# Editing a minibinder against ribosomal protein bL17

The target is large ribosomal subunit protein bL17 from a Clostridiales bacterium.

Target sequence: MFGKRKLGKTSAQRKAMLRQQVTDFLRDGKLETTYTRAKEVQPIAEKMIGLAKKGGLANYRNALSFITDEDVAKMLFDETSKKYAERNGGYTRVTRIGVRRGDAAEMAVIELV

Starting binder: DLARIPADSPRLGERAYELYLAAAREGTDEAYQRFFRAVDDSARRNGAAGLVMDLLDEAPERADDPDRFRRELDRFLDQ

Folding the sequences together gives this model.
């Protein structure tokens, strides 16, 4: 009955974590994580802001297919998008903040501009 | 015109429901598409997040003809 437990994350587990990190970032406006993960979050977050600037049913549906919290999606479309109405791209910034002890992972902060 | 009603007004949901009933009574693809265009215009101009969420998540289950509603919504979104 006891099998060997496999190490590592499945593709589905990695996507779920990424969806949650993007959702957390859009909620808080800031996320501290590894540099690699910040660079994964950044293009998706900017895409979501772009959808929100366009608005409408189709863009809402697209955003909801990724964002895990409906209240964050509402905030994105009703509030956050207005902040960037006059800007085309460049809504986020990634800043390296040194290495984490233990595994020496390079850490970064991603934040809304 | 739904876009003239503020996004947080209770009149928005009431008016949207009236437009749905009119589309359902007419019963044509074009009538349903006109309804969805009206909602979409309101969402683009005013945000209307509550109406949009209700329409995408809850309204299909409460429609008089849920299968027809879902087909017409999918048709609208896939264009």
């Amino acid at each position: 009955m006891f099998g060997k437990r496999k190490l590592g994350k499945t593709s589905a587990q990695r996507k779920a974590m990424l969806r949650q990190q993007v959702t957390d970032f859009l909620r808080d406006g800031k996320l501290e994580t590894t540099y690699t993960r910040a660079k994964e979050v950044q293009p998706i977050a900017e895409k979501m802001i772009g959808l929100a600037k366009k608005g409408g049913l189709a863009n809402y549906r697209n955003a909801l297919s990724f964002i895990t919290d409906e209240d964050v999606a509402k905030m994105l479309f009703d509030e956050t998008s207005k902040k960037y109405a006059e800007r085309n791209g460049g809504y986020t910034r990634v800043t390296r903040i040194g290495v984490r002890r233990g595994d020496a992972a390079e850490m970064a902060v991603i934040e809304l501009v | 015109d739904l876009a003239r009603i503020p996004a947080d007004s209770p009149r928005l949901g009431e008016r949207a429901y009236e437009l749905y009933l009119a589309a359902a009574r007419e019963g044509t693809d074009e009538a349903y598409q006109r309804f969805f265009r009206a909602v979409d215009d309101s969402a683009r101009r005013n945000g209307a997040a509550g109406l949009v969420m209700d329409l995408l998540d809850e309204a299909p289950e409460r429609a008089d003809d849920p299968d027809r509603f879902r087909r017409e919504l999918d048709r609208f979104l896939d264009q």

All structures and binding outcomes here are computed, and none has been checked by experiment.

## Step 1. How does the binder respond to p.Asp40Glu, p.Ala48Glu, p.Leu56Val and p.Leu77Phe?

The binder's Asp40 lies against target Leu57 and hydrogen-bonds to its backbone, while Ala48 grazes target Asp78. Binder Leu56 contacts target Arg61, and Leu77 covers target Leu57, Ala58 and Arg61.

Predicted affinity decreases sharply, so the starting design remains the current lead. The variant cannot be placed reliably, and no single edit can be blamed.

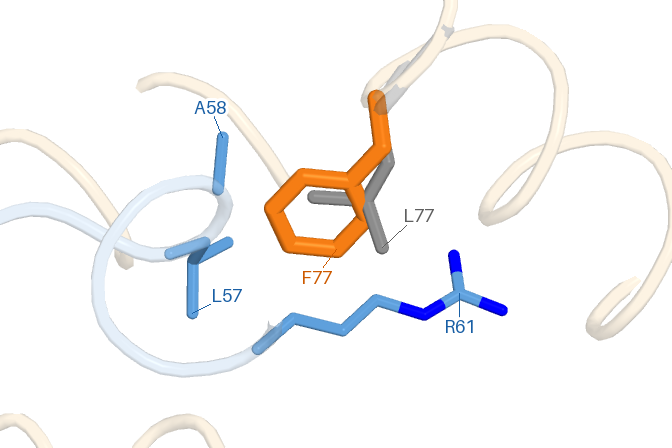
The p.Leu77Phe edit, overlaid on the earlier pose near target Leu57, Ala58 and Arg61, with the old side chain gray, the new one orange and target residues blue. The close-ups each come from a single predicted structure, whose polar contacts are dashed; the text follows the consensus of the predictions, so the two can differ.

## Step 2. What follows from p.Leu56Thr and p.Asp57Asn?

In the binder's third helix, Leu56 rests against target Arg61, and Asp57 sits near the similarly charged target Glu70.

The pair is computed to be very unfavorable and is dropped. No dependable pose emerges, but losing leucine's nonpolar bulk may outweigh any relief of repulsion.

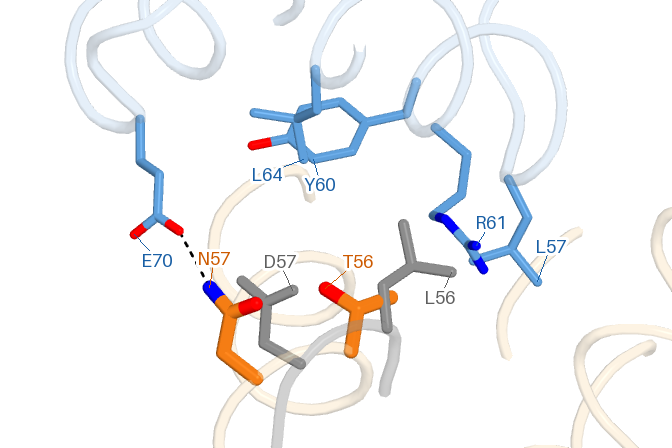
Edits p.Leu56Thr and p.Asp57Asn with target Leu57, Tyr60, Arg61, Leu64 and Glu70.

## Step 3. Does p.Asp54Ser matter?

Binder Asp54, also in the third helix, has no lasting contact with the target.

Predicted affinity decreases, and aspartate stays. The variant's pose is uncertain, and the contacts offer no explanation.

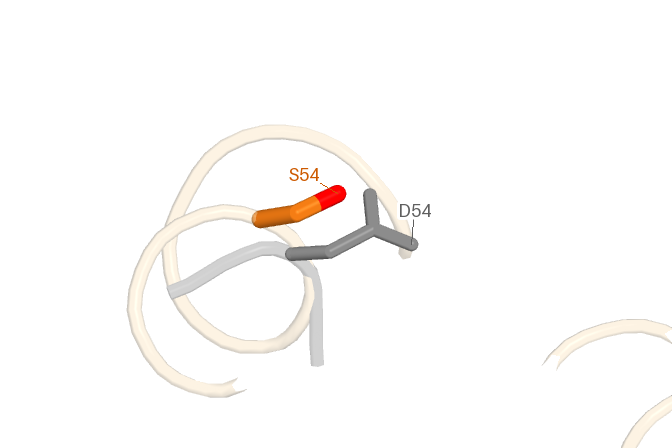
The p.Asp54Ser edit, with no target residue near enough to draw.

## Step 4. What about p.Arg44Gln with p.Ala63Ser?

From the binder's second helix, Arg44 hydrogen-bonds to the backbone of target Lys54 and lies against target Gly56. Binder Ala63 is in a loop away from the interface.

This combination is computed to be unfavorable and is set aside. Ser63 makes no contact, and Gln44 only brushes target Gly55 and Gly56. The shorter side chain probably cannot reach arginine's hydrogen-bond partner.

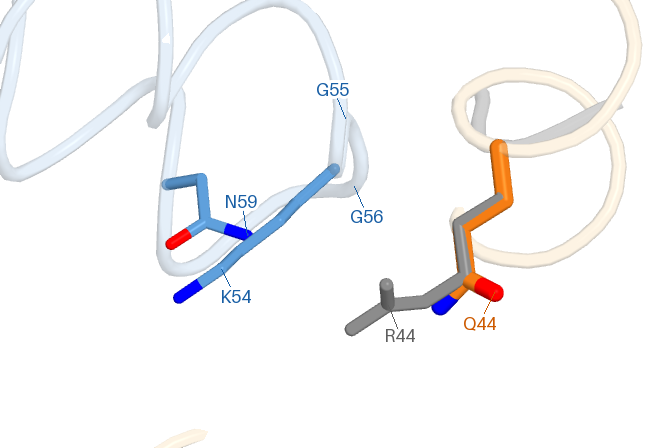
The p.Arg44Gln edit beside target Lys54, Gly55, Gly56 and Asn59.

## Step 5. What does p.Ala49His do?

Ala49, at the start of the binder's third helix, touches target Lys74.

Predicted affinity increases greatly, making this the current lead. The pose shifts, and His49 nestles among target Gly55, Gly56, Tyr60, Phe77 and Asp78. It hydrogen-bonds to the Gly56 backbone and, through both side chain and backbone, to Asp78. A flat ring with polar nitrogens seems well suited to this partly aromatic, partly polar hollow. Binder Ala43 and Met53 also gain contact with target Leu57.

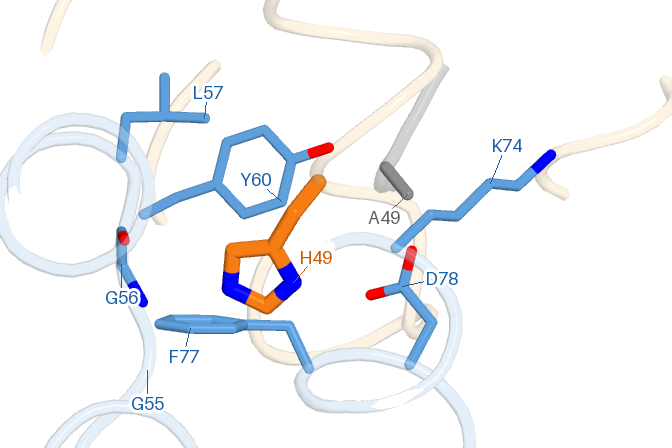
The p.Ala49His edit among target Gly55, Gly56, Leu57, Tyr60, Phe77 and Asp78.

## Step 6. How do p.Val39Ile and p.Asp40Leu fare?

Binder Val39 now only skims target Leu57, while Asp40 still contacts that residue and hydrogen-bonds to its backbone.

The edits are computed to be strongly unfavorable and are discarded. There is no trustworthy pose, but leucine's side chain cannot make aspartate's hydrogen bond, which is a plausible cost.

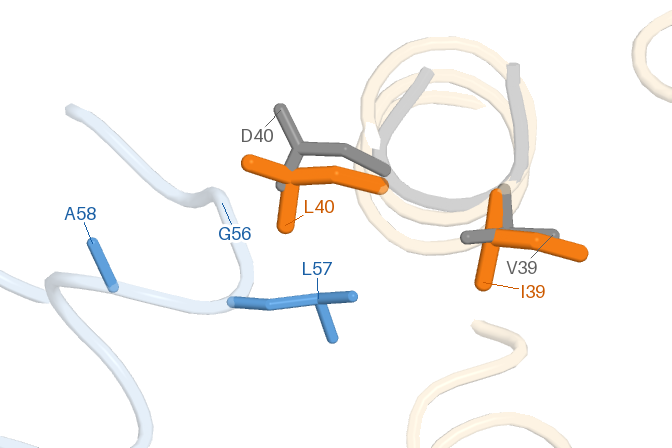
Edits p.Asp40Leu and p.Val39Ile, overlaid on the earlier pose near target Gly56, Leu57 and Ala58.

## Step 7. Where do p.Asp57Arg and p.Asp78Gly lead?

Binder Asp57 has no steady partner in the shifted pose. The binder's Asp78, in its fourth helix, forms a salt bridge with target Arg61.

Predicted affinity increases, and both edits enter the current lead. Arg57 forms a salt bridge with target Glu70. Gly78 hardly reaches target Arg61, though binder Gln79 now rests against it. The new charge pair is the likelier source of the gain, but neither edit is tested alone.

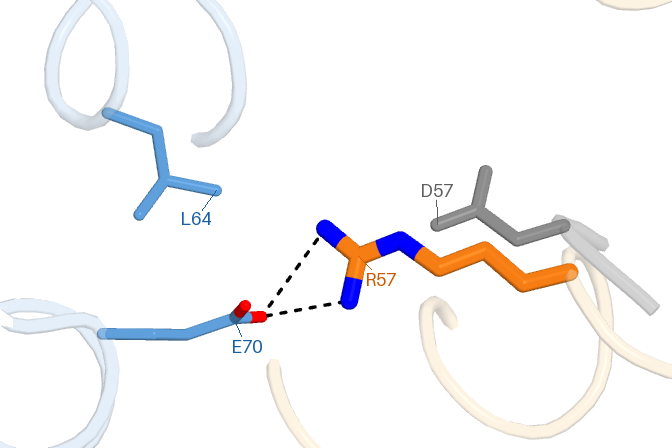
The p.Asp57Arg edit with target Leu64 and Glu70.

## Step 8. What comes of p.Asp40Asn, p.Gly47Phe, p.Val52Lys and p.Asp74Glu?

Binder Asp40 and Val52 both contact target Leu57, with Asp40 bonding to its backbone. Binder Gly47 lightly touches target Asp78, and binder Asp74 grazes target Arg61.

A steep decrease in predicted affinity rules out the set. The pose is unresolved, so the cause is open, although a charged lysine would be a poor neighbor for the target's leucine.

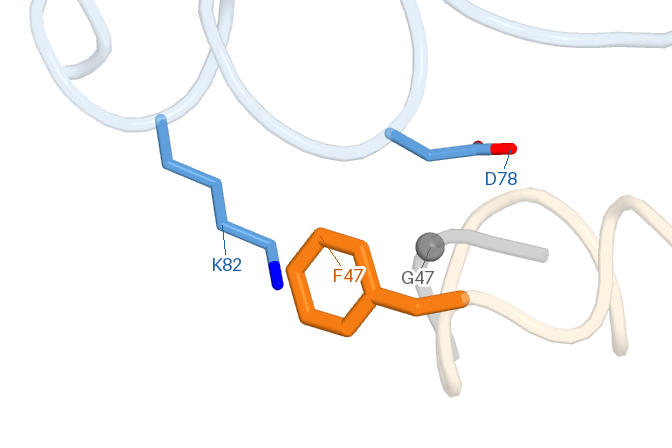
The p.Gly47Phe edit, overlaid on the earlier pose near target Asp78 and Lys82.

## Step 9. What happens with p.Arg44Thr and p.His49Lys?

Binder Arg44 lies against target Gly55. His49 occupies the hollow by target Tyr60 and Phe77, hydrogen-bonding to target Gly56 and Asp78.

The result is computed to be highly unfavorable, and the current lead stands. No reliable pose is found. Flexible lysine may fit the hollow badly, or the shortening at binder position 44 may be responsible.

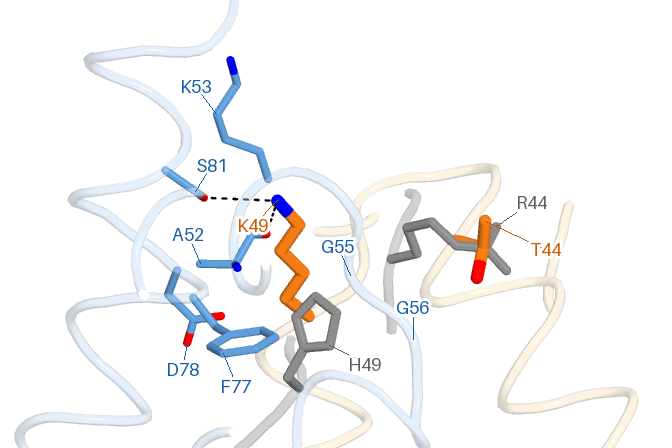
Edits p.His49Lys and p.Arg44Thr with target residues including Gly55, Gly56, Phe77 and Asp78.

## Step 10. And p.His49Ser on its own?

The binder's histidine again starts with its ring against target Tyr60 and Phe77 and its bonds to target Gly56 and Asp78.

Predicted affinity decreases heavily, so histidine is retained. Ser49 touches target Tyr60 and Lys74 and still hydrogen-bonds to Asp78, but loses Gly56 and Phe77. Binder Ala48 also loses its backbone bond to target Asp78. In this setting, a small hydroxyl apparently cannot replace the ring's wider network.

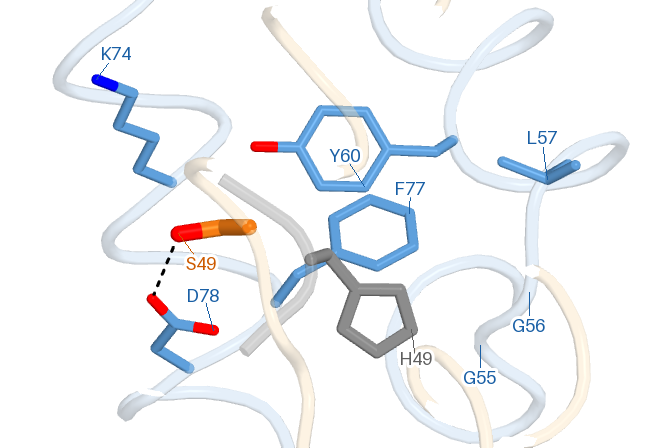
The p.His49Ser edit with target Gly56, Tyr60, Lys74, Phe77 and Asp78.

## Step 11. What is the effect of p.Leu77Asp and p.Gln79Arg?

Binder Leu77 covers target Leu57, Ala58 and Arg61. Gln79, the binder's last residue, leans on that same arginine.

Together they are computed to be very unfavorable, and neither is kept. Asp77 gains a salt bridge to target Arg61 but loses Leu57. Arg79 hydrogen-bonds to target Asn62 while bringing positive charge near Arg61. Lost nonpolar contact and repulsion could both contribute.

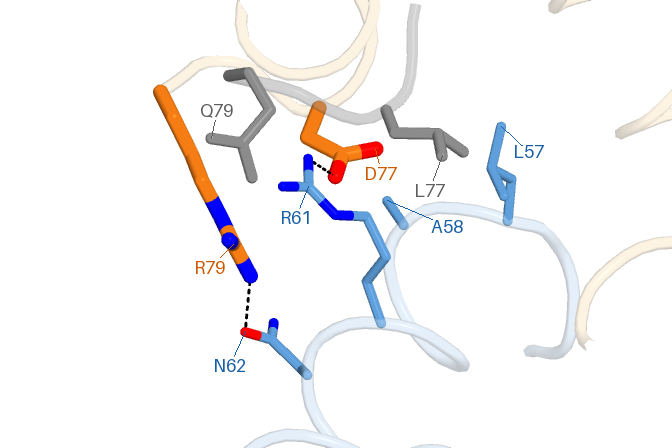
Edits p.Leu77Asp and p.Gln79Arg with target Leu57, Ala58, Arg61 and Asn62.

## Step 12. How about p.Asp74Phe with p.Leu77Glu?

Binder Asp74 just reaches target Arg61, and Leu77 spans target Leu57, Ala58 and Arg61.

Predicted affinity again decreases by a wide margin, leaving the current lead unchanged. Phe74 makes little contact. Glu77 keeps leucine's partners and adds a salt bridge to target Arg61, yet binder Ala43 and Met53 lose target Leu57. This patch probably prefers a nonpolar cover to an acid.

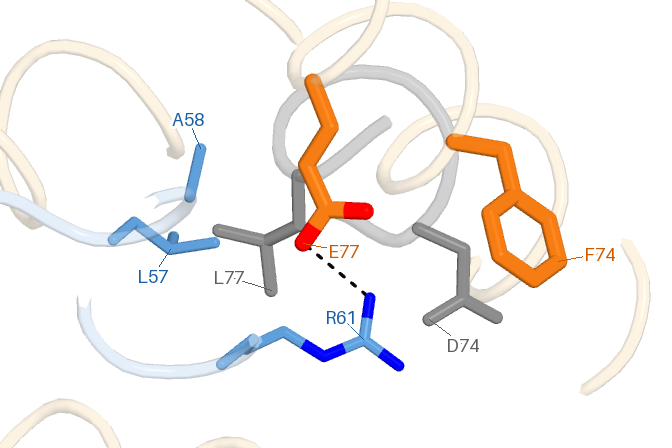
Edits p.Leu77Glu and p.Asp74Phe with target Leu57, Ala58 and Arg61.

## Step 13. What do p.Pro60Glu and p.Gly78Asp bring?

Binder Pro60, in the third helix, is clear of the target, and Gly78 has only slight contact with target Arg61.

The pair is computed to be favorable and is carried forward. Glu60 makes no contact. The binder's restored Asp78 renews its salt bridge with target Arg61, while Gln79 lets go. The bridge may explain the gain, as may removing a proline from a helix.

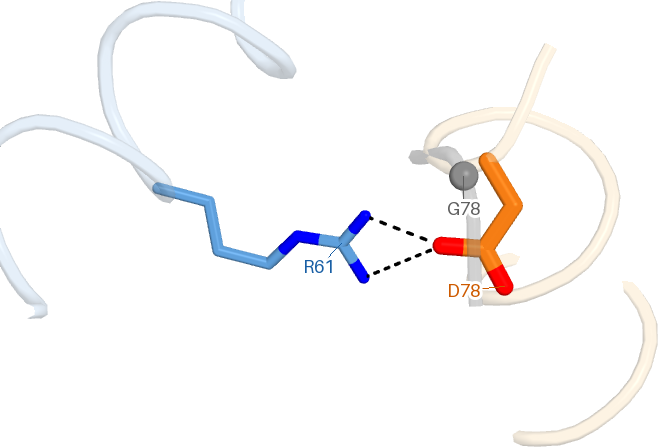
The p.Gly78Asp edit beside target Arg61.

## Step 14. How do p.Ala48Asp and p.Leu77Phe compare?

The backbone of binder Ala48 hydrogen-bonds to target Asp78. Binder Leu77 holds its usual patch and now also bonds to target Arg61 through its backbone.

Predicted affinity decreases, and both edits are dropped. Asp48 keeps its backbone bond, though it places an acid near an acid. Phe77 covers the same residues without the bond to Arg61, and binder His49 loses target Gly55. Either charge or bulk could be the cause.

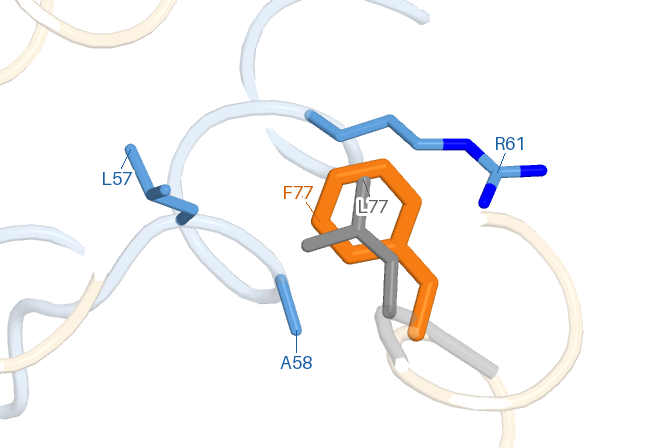
The p.Leu77Phe edit against target Leu57, Ala58 and Arg61.

## Step 15. What results from p.Ala16Ile, p.Val39Ala, p.Asn46His and p.His49Ala?

Binder Ala16 and Asn46 have no steady target partners, and Val39 skims target Leu57. Binder His49 fills its hollow, bonding to target Gly56 and Asp78.

Predicted affinity increases, and this variant becomes the current lead. Ile16 makes no contact, and Ala39 very little. Ala49 touches target Gly56 and Tyr60 and keeps a backbone bond to Asp78. The backbone of binder Leu51 now bonds to target Asp78 too, as Ala48's bond disappears, and the His46 backbone reaches target Lys82.

Histidine at 49 is therefore dispensable in this combination. Backbone bonding may compensate for the ring, though no edit can be credited individually.

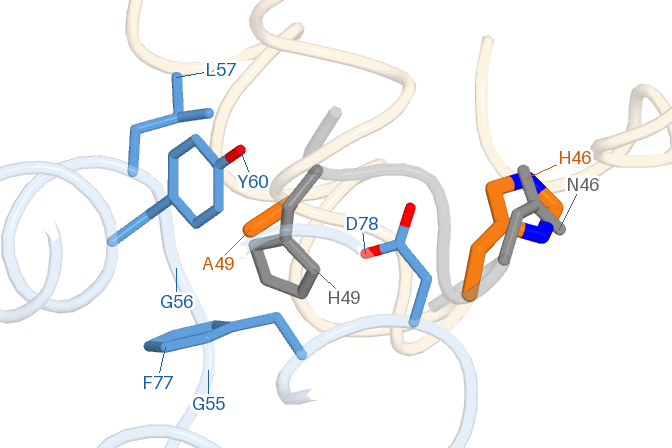
Edits p.His49Ala and p.Asn46His with target residues including Gly56, Tyr60, Phe77 and Asp78.

## Step 16. What changes with p.Gly47Tyr, p.Gly50Leu, p.Leu51His and p.Asp78Gln?

Through their backbones, binder Gly47 bonds to target Lys82, and Gly50 and Leu51 bond to target Asp78. The binder's own Asp78 pairs with target Arg61.

The set is computed to be strongly unfavorable and is rejected. Tyr47 touches target Lys82 and Leu50 meets target Tyr60 and Lys74, but His51 and Gln78 have no partners. All those hydrogen bonds and the salt bridge vanish, as do the backbone bonds of binder His46 and Ala49. Bulk in place of glycine may hold the backbone away.

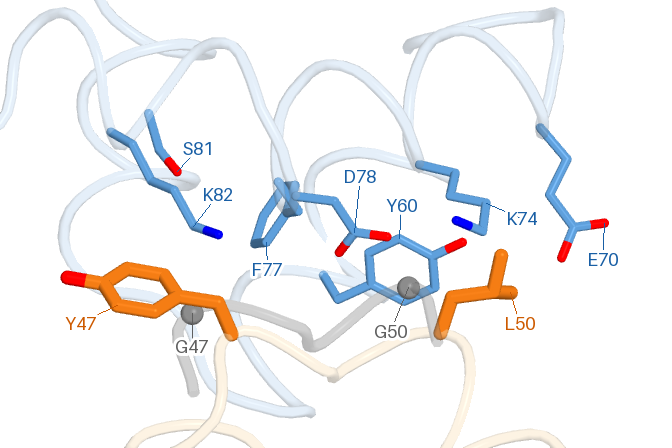
Edits p.Gly50Leu and p.Gly47Tyr with target residues including Tyr60, Lys74, Asp78 and Lys82.

## Step 17. What is the outcome of p.Gly50Arg and p.Arg57Asn?

Binder Gly50 makes its backbone bond to target Asp78, and binder Arg57 pairs with target Glu70.

Predicted affinity decreases, so the current lead holds. Arg50 contacts target Tyr60 and Lys74 and forms a salt bridge with Asp78, but Asn57 loses Glu70. Backbone bonds from binder positions 46, 49, 50 and 51 also disappear, and the new bridge seemingly cannot repay these losses.

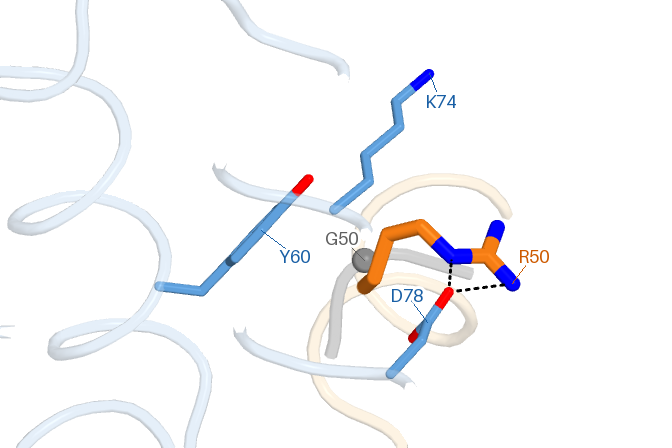
The p.Gly50Arg edit with target Tyr60, Lys74 and Asp78.

## Step 18. How do p.Arg4Glu, p.Gly50His, p.Leu51Thr and p.Asp54Ser play out?

Binder Arg4 is away from the interface, while the Gly50 and Leu51 backbones bond to target Asp78. Binder Asp54 now forms a salt bridge with target Lys74, despite lying near Glu70.

A large decrease in predicted affinity leaves these edits behind. His50 and Thr51 keep their backbone bonds and add side-chain bonds to target Tyr60 and Asp78, respectively. Glu4 and Ser54 have no partners, and binder His46 loses target Lys82. The lost links to the target's lysines may outweigh the additions.

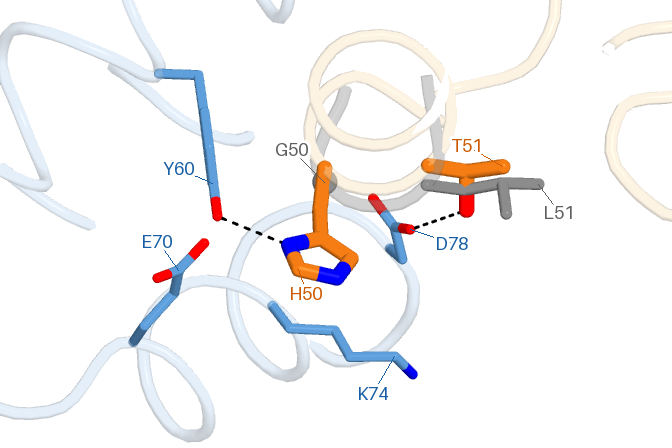
Edits p.Gly50His and p.Leu51Thr with target Tyr60, Glu70, Lys74 and Asp78.

## What this target wants from a binder

The best design comes from step 15, with predicted affinity far above the start and a confidently modelled interface. Its net edits are p.Ala16Ile, p.Val39Ala, p.Asn46His, p.Asp57Arg and p.Pro60Glu.

Final binder: DLARIPADSPRLGERIYELYLAAAREGTDEAYQRFFRAADDSARRHGAAGLVMDLLREAEERADDPDRFRRELDRFLDQ

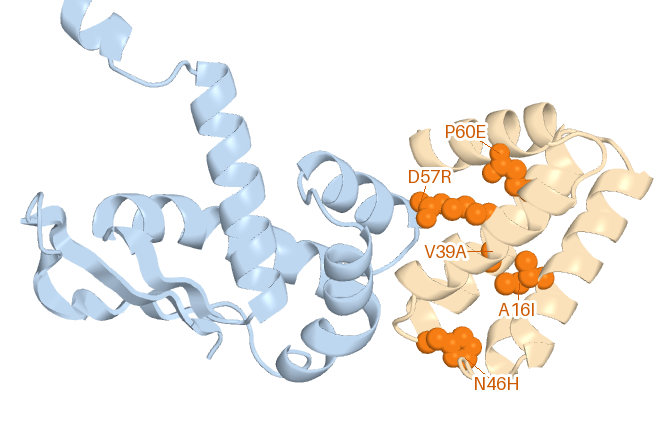
The final complex, with the target pale blue, the binder pale orange and side chains that differ from the start as orange spheres.

The predictions favor surrounding target Leu57 with the binder's nonpolar Ala43, Val52, Met53 and Leu77, while Asp40 and Arg44 bond to the backbone of target Leu57 and Lys54. They also favor complementary charges: binder Arg57 for target Glu70, Asp54 for target Lys74, and binder Asp74 and Asp78 for target Arg61.

Target Asp78 and Lys82 are held by the binder's backbone, at positions 49 to 51 and 46 to 47, respectively. Glycine is preferred at binder positions 47 and 50, while 49 takes histidine or, in the final combination, alanine.

The predictions argue against serine at binder position 49 or 54, and less directly, since those edits came in groups, against replacing Asp40, shortening Arg44, enlarging the glycines, or putting an acid or a ring at 77.